The target was a SPOR domain-containing protein with the sequence: MAETPDPDMIEQSDNYYHVRYNDPDQFDTIRTPDWAANAAESVSEGSEVRTGQTAGSDDWLVESVLIPTEGMDEDSAKEQAQQIVEKLES

The starting design was a 94-residue minibinder: SLLGLSREEFVRELEAVLLESAREEGVTITERQLESFRFDMAQVYRILRRAVARGESPAEIRDKSRELVEEAVKQKVPEDQRPLVDLFRRKFLQ

Structure prediction before any mutation:
Amino acid sequence: MAETPDPDMIEQSDNYYHVRYNDPDQFDTIRTPDWAANAAESVSEGSEVRTGQTAGSDDWLVESVLIPTEGMDEDSAKEQAQQIVEKLES
Amino acid sequence: SLLGLSREEFVRELEAVLLESAREEGVTITERQLESFRFDMAQVYRILRRAVARGESPAEIRDKSRELVEEAVKQKVPEDQRPLVDLFRRKFLQ
């Protein structure tokens, strides 16, 4: 996959920009494999990624990426989240 | 039961269990880690409520909740803090 979709939503909390890529209501399980956590950390220290499976599918989708707010604005957080997703999909 | 609570109450209860467990083990949980945990517990609540709506058995719901909650706690602590995960699990299952 050569192109990362735009996030559905970006919301700022006290400590994270929460960059959501898929509707949380479609997932029956959520976890972060080690390789995905490593990819997130390599782009943004302290970032997290959550992946999950929808019902009846073996495919894992990115549900959201969390980017720490320290030293970060929303546009930069979106860009880092997109780099993380690109890294996961490469 | 925990699923008789609202989403906000559910998250608050599990956060309290985490903080109590961390205090007993002498582990510091940062504000950032707490916020990440709250996001995770909100999602766990959604997953479990849908499982209830689908008619999954109480045993299936309990197993699902255990797996999802323990995974979230594990992601917040280093591997050398495994006793915290164990203590959390014991308190959660009370």

The site consisted mostly of strands and loops, bound mainly by the binder's second helix. Binder Arg32, Glu35, Ser36 and Phe39 gathered around target Asn15, Tyr16 and Leu66. Binder Asp40 paired with target Arg50, while binder Arg46, Arg50 and Arg54 met an acidic patch at target Asp25 and Asp28. All structures and binding outcomes here were computed, and none was measured.

In round 1, with isoleucine in place of Arg32, tyrosine in place of Phe39 and leucine in place of Asp40, predicted affinity fell sharply. No reliable pose emerged. The old side chains had packed around target Tyr16 and formed the salt bridge to target Arg50, but their contributions could not be separated.

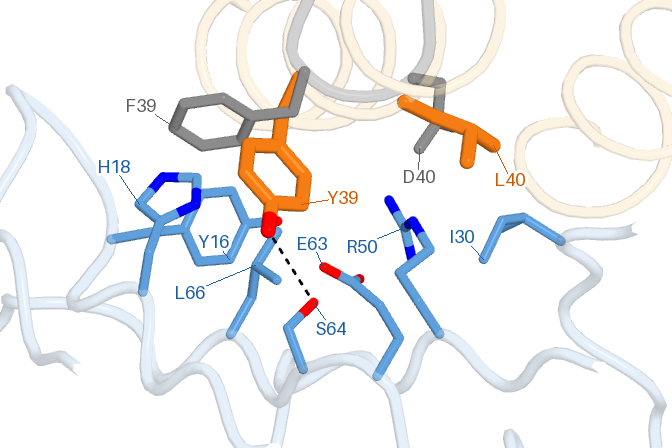
Tyrosine in place of Phe39 and leucine in place of Asp40 near target Tyr16, Arg50 and Leu66, with old side chains gray, new ones orange and target residues blue. Each close-up shows one of several predicted models, with close polar atoms joined by dashes; only those that persist from model to model count as bonds in the text.

In round 2, leucine in place of Ser36, engineered into the starting design, loosened predicted binding. Leucine still lay against target Tyr16 but exchanged serine's hydrogen bond to target Glu48 for packing. Covering a carboxylate without offering it a partner may have been costly, despite a new salt bridge from binder Arg32 to target Glu70.

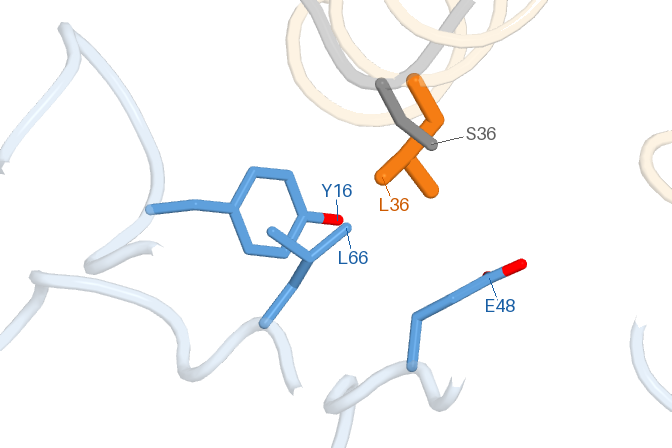
Leucine in place of Ser36 near target Tyr16, Glu48 and Leu66.

Round 3 combined leucine in place of Ser36, lysine in place of binder Arg50 and asparagine in place of Lys76, and the predicted effect was favorable. Leu36 packed as in round 2. Lys50 kept the hydrogen bonds to the backbone of target Asp25 and Phe27 but moved its salt bridge from Asp25 to Asp28, while position 76 gave up its bridge to target Glu48. Since leucine alone had hurt, one or both accompanying substitutions presumably made the difference. This design became the parent.

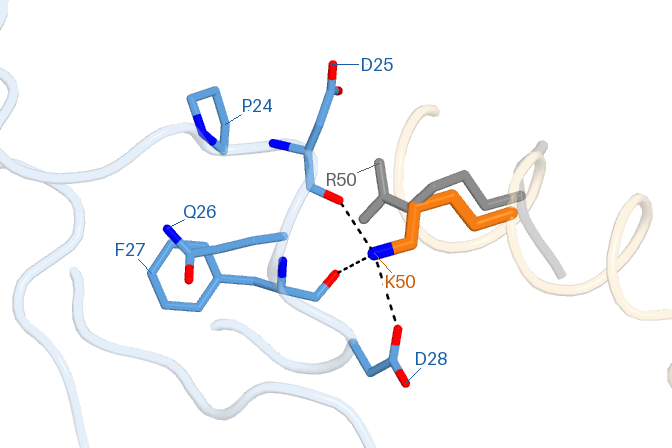
Lysine in place of binder Arg50 near target Asp25, Phe27 and Asp28.

Once round 4 introduced asparagine in place of Arg46, histidine in place of Ile47 and glutamine in place of Asn76, the modelled interaction weakened greatly. Asn46 lost arginine's packing and its salt bridge to target Asp25, and binder Phe39 left target Leu66. His47 added hydrogen bonds to the backbone of target Phe27 and Asp28, apparently without compensating. Position 76 still only grazed target Arg50.

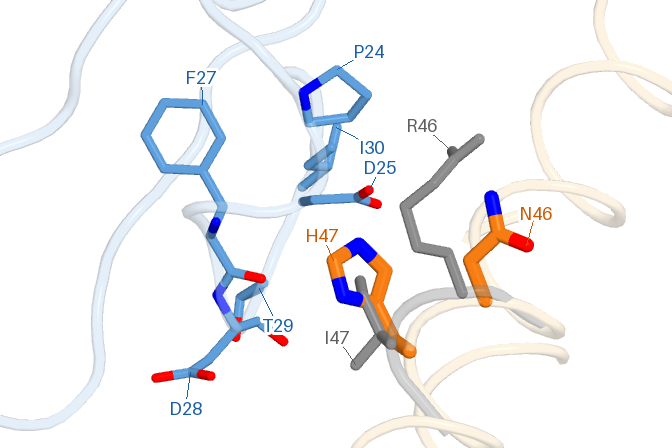
Histidine in place of Ile47 and asparagine in place of Arg46 near target Asp25, Phe27 and Asp28.

In round 5, as a result of glutamate in place of both Arg32 and Asp40 and methionine in place of Arg54, predicted affinity dropped steeply. The binder could not be placed with confidence. The replaced residues had formed salt bridges to target Glu70, Arg50 and Asp28, respectively, and reversing the charge at position 32 may have repelled Glu70.

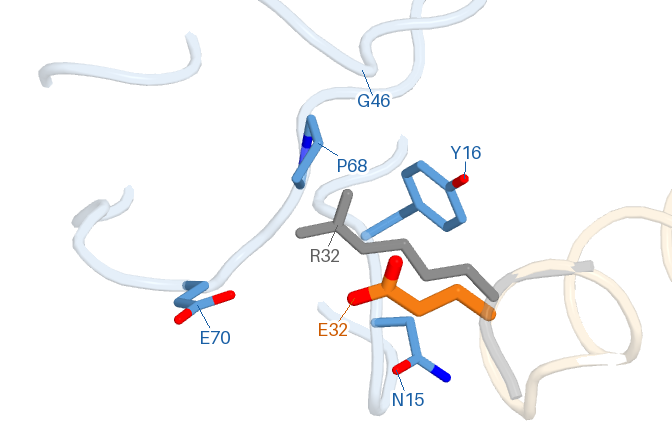
Glutamate in place of Arg32, overlaid on the parent's pose near target Tyr16, Pro68 and Glu70.

Built into the parent in round 6, phenylalanine in place of Arg32 and arginine in place of both Gln43 and Lys50 greatly loosened predicted binding. The pose was uncertain. Phenylalanine could not reproduce the salt bridge to target Glu70, and arginine may have been too bulky where Gln43 had hydrogen-bonded to target Glu63.

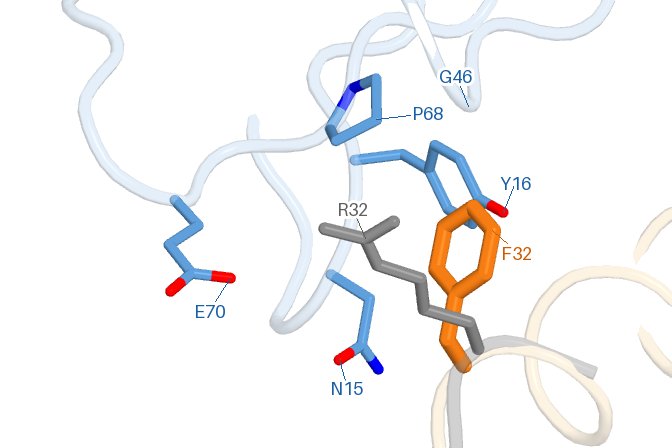
Phenylalanine in place of Arg32, overlaid on the parent's pose near target Tyr16, Pro68 and Glu70.

Round 7, tryptophan in place of Phe39, was unfavorable for predicted binding. The larger ring kept contact with target His18 and Arg50 but traded Leu66 for Glu63. Exchanging a hydrophobic neighbor for a charged one probably suited it poorly.

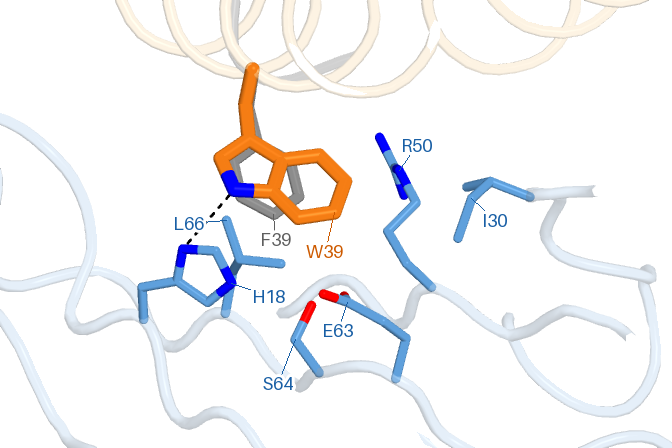
Tryptophan in place of Phe39 near target His18, Arg50, Glu63 and Leu66.

Once threonine was introduced in place of Phe39 in round 8, the modelled interaction persisted about unchanged, and the parent was retained. Threonine merely brushed target His18, whereas phenylalanine had rested on His18, Arg50 and Leu66. The contacts did not explain this tolerance.

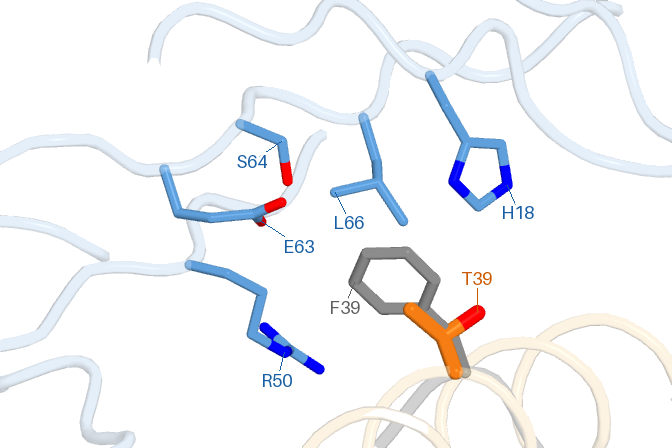
Threonine in place of Phe39 near target His18, Arg50 and Leu66.

In round 9, as a result of alanine in place of Gln43, predicted affinity increased. A hydrogen bond to target Glu63 gave way to packing against target Pro24. Binder Leu36 gained target Leu66 and binder Phe39 exchanged target Arg50 for Tyr16, although contacts from binder Glu35 to target His18 and binder Ile47 to target Thr29 lapsed. The small, helix-favoring residue may have let the helix settle better against the nonpolar surface. This design became the parent.

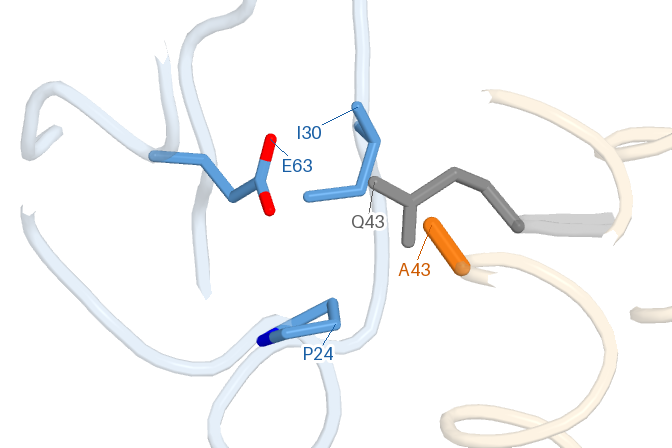
Alanine in place of Gln43 near target Pro24, Ile30 and Glu63.

Engineered into this parent in round 10, leucine in place of both Glu35 and Phe39 and histidine in place of Lys50 loosened predicted binding severely. No dependable pose was found. Leucine could not supply Glu35's side-chain hydrogen bonds to target Ser13 and Asn15, and the other substitutions may have disturbed packing at target Tyr16, His18, Leu66 and Asp25.

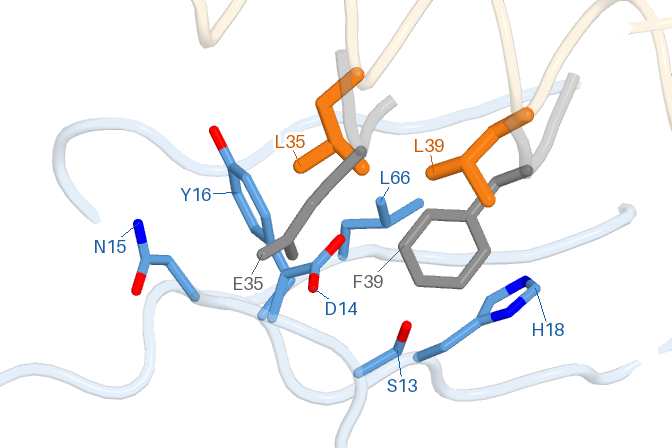
Leucine in place of Glu35 and Phe39 near target Ser13, Asn15, Tyr16 and His18.

Round 11 put serine in place of Phe39 and tyrosine in place of both Arg46 and Lys64, with a strongly unfavorable predicted effect. Ser39 scarcely reached target His18 and Leu66, and binder Leu36 lost Leu66. Both tyrosines touched the acidic patch, but the salt bridges from position 46 to target Asp23 and Asp25, and from position 64 to target Asp28, disappeared. Losses of packing and charge pairing may have added up.

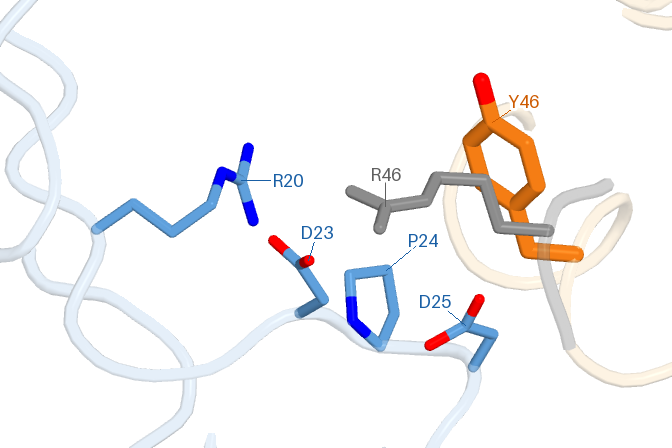
Tyrosine in place of Arg46 near target Asp23, Pro24 and Asp25.

Once round 12 introduced glutamine in place of both Phe39 and Asp40 and tryptophan in place of Glu71, the modelled interaction weakened sharply. The binder's placement was unresolved. The substitutions removed the ring beside target Tyr16, His18 and Leu66, neutralized the partner of target Arg50, and added bulk where Glu71 had only skimmed target Ile30 and Arg31.

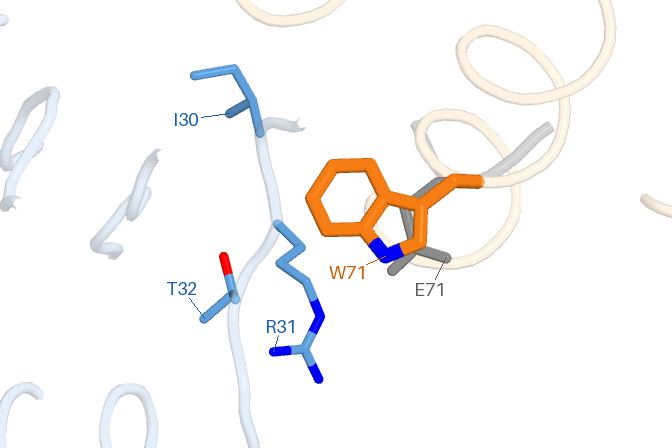
Tryptophan in place of Glu71, overlaid on the parent's pose near target Ile30, Arg31 and Thr32.

In round 13, with arginine in place of Gln33, aspartate in place of Glu35 and methionine in place of Arg46, predicted affinity rose. Position 33 had no stable target contact before or after. The shorter Asp35 preserved the hydrogen bonds to target Ser13 and Asn15, while binder Phe39 exchanged target Tyr16 for Glu11 and Ser13. Met46 stayed against target Pro24, giving up salt bridges to target Asp23 and Asp25 but also removing a positive charge near target Arg20. Relief of that repulsion may have helped, though no substitution was isolated. All three were carried into the new parent.

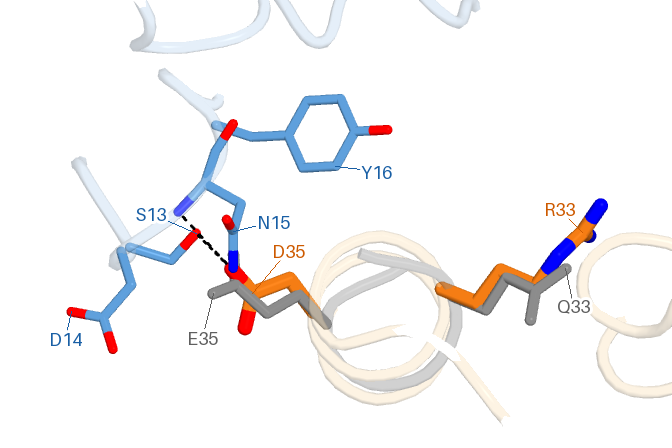
Aspartate in place of Glu35 and arginine in place of Gln33, with target Ser13, Asn15 and Tyr16.

Built into that parent in round 14, tyrosine in place of Asp35, histidine in place of Leu36 and glutamate in place of Phe39 greatly loosened predicted binding. No trustworthy pose remained. Tyrosine probably disrupted the hydrogen bonds to target Ser13 and Asn15, while polar groups replaced the hydrophobic cover of target Leu66 and may have brought a like charge near target Glu11.

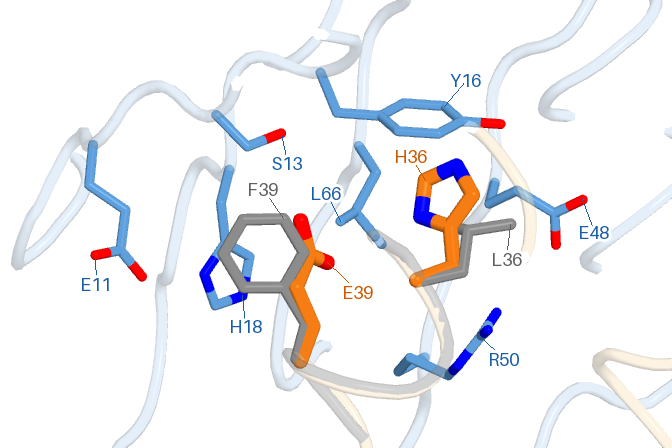
Glutamate in place of Phe39 and histidine in place of Leu36, overlaid on the parent's pose near target Glu11, Tyr16 and Leu66.

Round 15, tyrosine in place of both Leu36 and Asn76 with leucine in place of Phe39, was highly unfavorable for predicted binding. The complex could not be modelled reliably. Leu36 had fitted among target Tyr16, Glu48 and Leu66, where tyrosine may have been too large. The changes at position 39, beside target His18, and position 76, near target Arg50, could also have contributed.

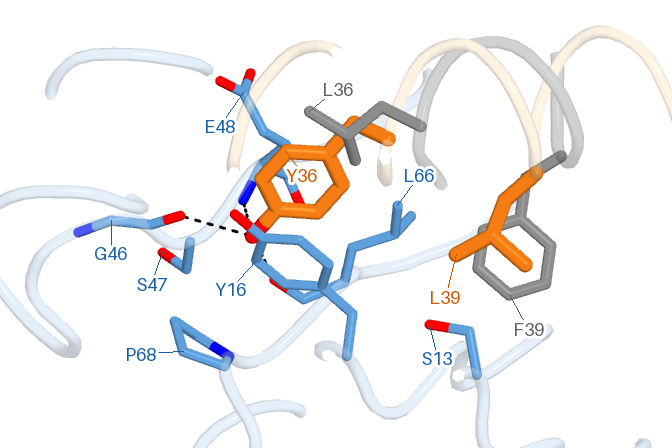
Tyrosine in place of Leu36 and leucine in place of Phe39 near target Tyr16, Glu48 and Leu66.

Once round 16 introduced alanine in place of both Arg32 and Asp35 and lysine in place of Phe39, the modelled interaction became far weaker. Its geometry was uncertain. The alanines could sustain neither the salt bridge to target Glu70 nor the side-chain hydrogen bonds to target Ser13 and Asn15, and lysine placed a charge where a ring had covered target Leu66.

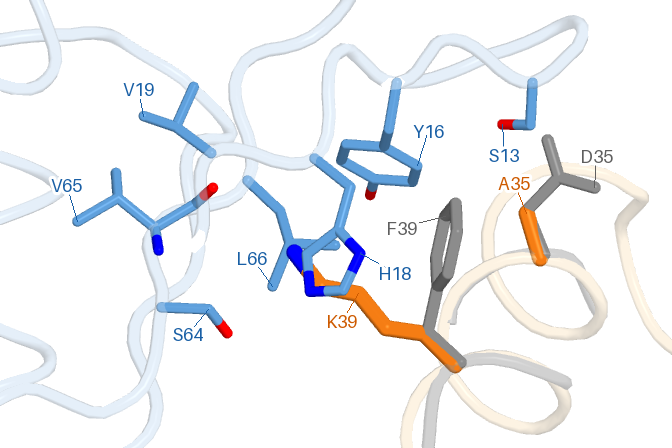
Lysine in place of Phe39 and alanine in place of Asp35, overlaid on the parent's pose near target Ser13, His18 and Leu66.

In round 17, as a result of serine in place of Glu31, leucine in place of Phe39 and tryptophan in place of Ile47, predicted affinity decreased steeply. The binder shifted. Ser31 gained a hydrogen bond to target Asn15, but binder Asp35 lost its bonds to target Ser13 and the Asn15 backbone. Leu39 lay on target His18 and Arg50, and neither it nor binder Leu36 held target Leu66. Trp47 hardly met the target, whereas isoleucine had nestled against target Pro24, Asp28 and Ile30, suggesting that the large ring did not fit.

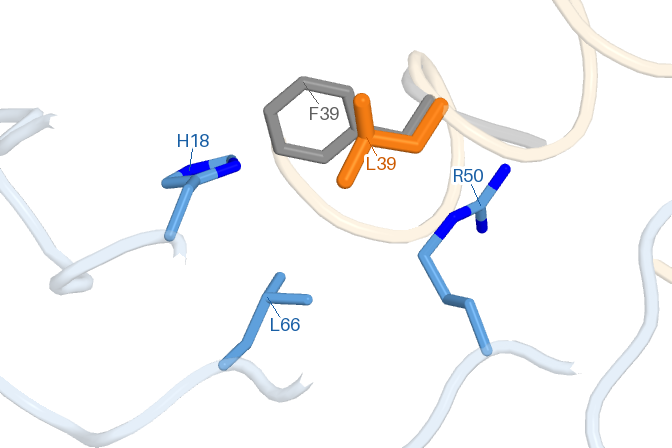
Leucine in place of Phe39 near target His18, Arg50 and Leu66, with the parent overlaid on the new pose.

Engineered into the parent in round 18, lysine in place of Phe39 and glutamate in place of both Met46 and Gln75 loosened predicted binding drastically. No pose was well supported. Charges replaced nonpolar contacts with target Leu66 and Pro24, and the acidic patch may have repelled Glu46. Glu75 also altered a residue that had hydrogen-bonded to target Thr32.

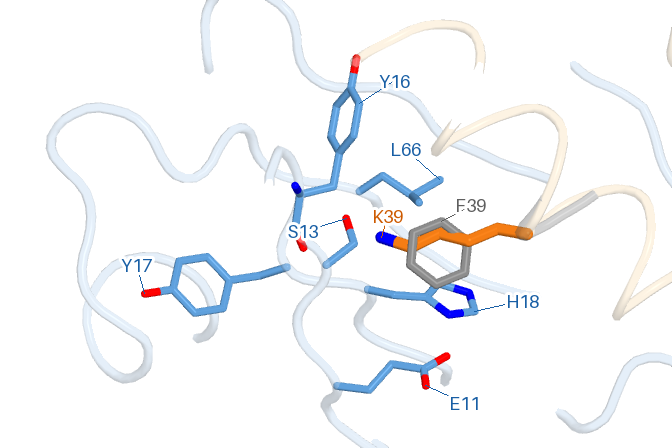
Lysine in place of Phe39, overlaid on the parent's pose near target Glu11, His18 and Leu66.

The best design was that of round 13, which had a confidently modelled interface and was predicted to bind far better than the start. It carried Arg33, Asp35, Leu36, Ala43, Met46, Lys50 and Asn76 in the sequence: SLLGLSREEFVRELEAVLLESAREEGVTITERRLDLFRFDMAAVYMILRKAVARGESPAEIRDKSRELVEEAVKQNVPEDQRPLVDLFRRKFLQ

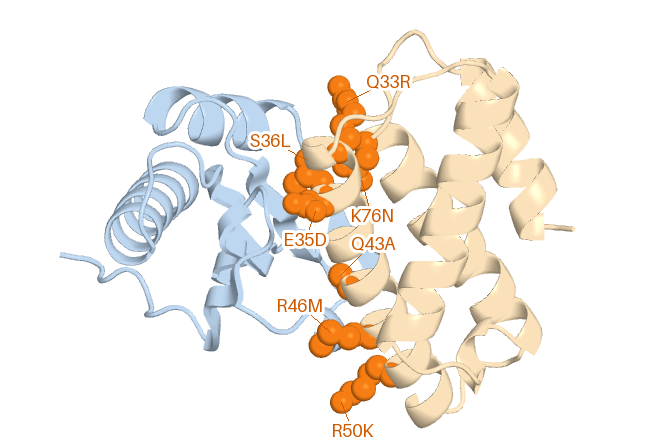
The final complex, with the target pale blue, the binder pale orange and side chains that differ from the start as orange spheres.

Overall, the predictions favored a helix with a compact nonpolar face supported by polar contacts. At one end, binder Arg32 lay on target Tyr16 and Pro68 and paired with Glu70, while a carboxylate at position 35 hydrogen-bonded to target Ser13 and Asn15. Binder Leu36 and Phe39 covered target Leu66, although leucine was favored only in combination and threonine served about as well at position 39. Binder Asp40 paired with target Arg50. Around target Pro24, the preferred side chains were alanine at position 43, the only gain traced to a single substitution, and nonaromatic hydrophobic residues at 46 and 47. Binder Lys50, Arg54 and Lys64 supplied basic side chains near target Asp25 and Asp28.

The predictions disfavored tryptophan at position 39. They also went against designs that removed Arg32 or the carboxylates at 35 and 40, put a charge at 39, or placed aromatic rings at 36, 46 or 47, although that evidence came only from combined substitutions.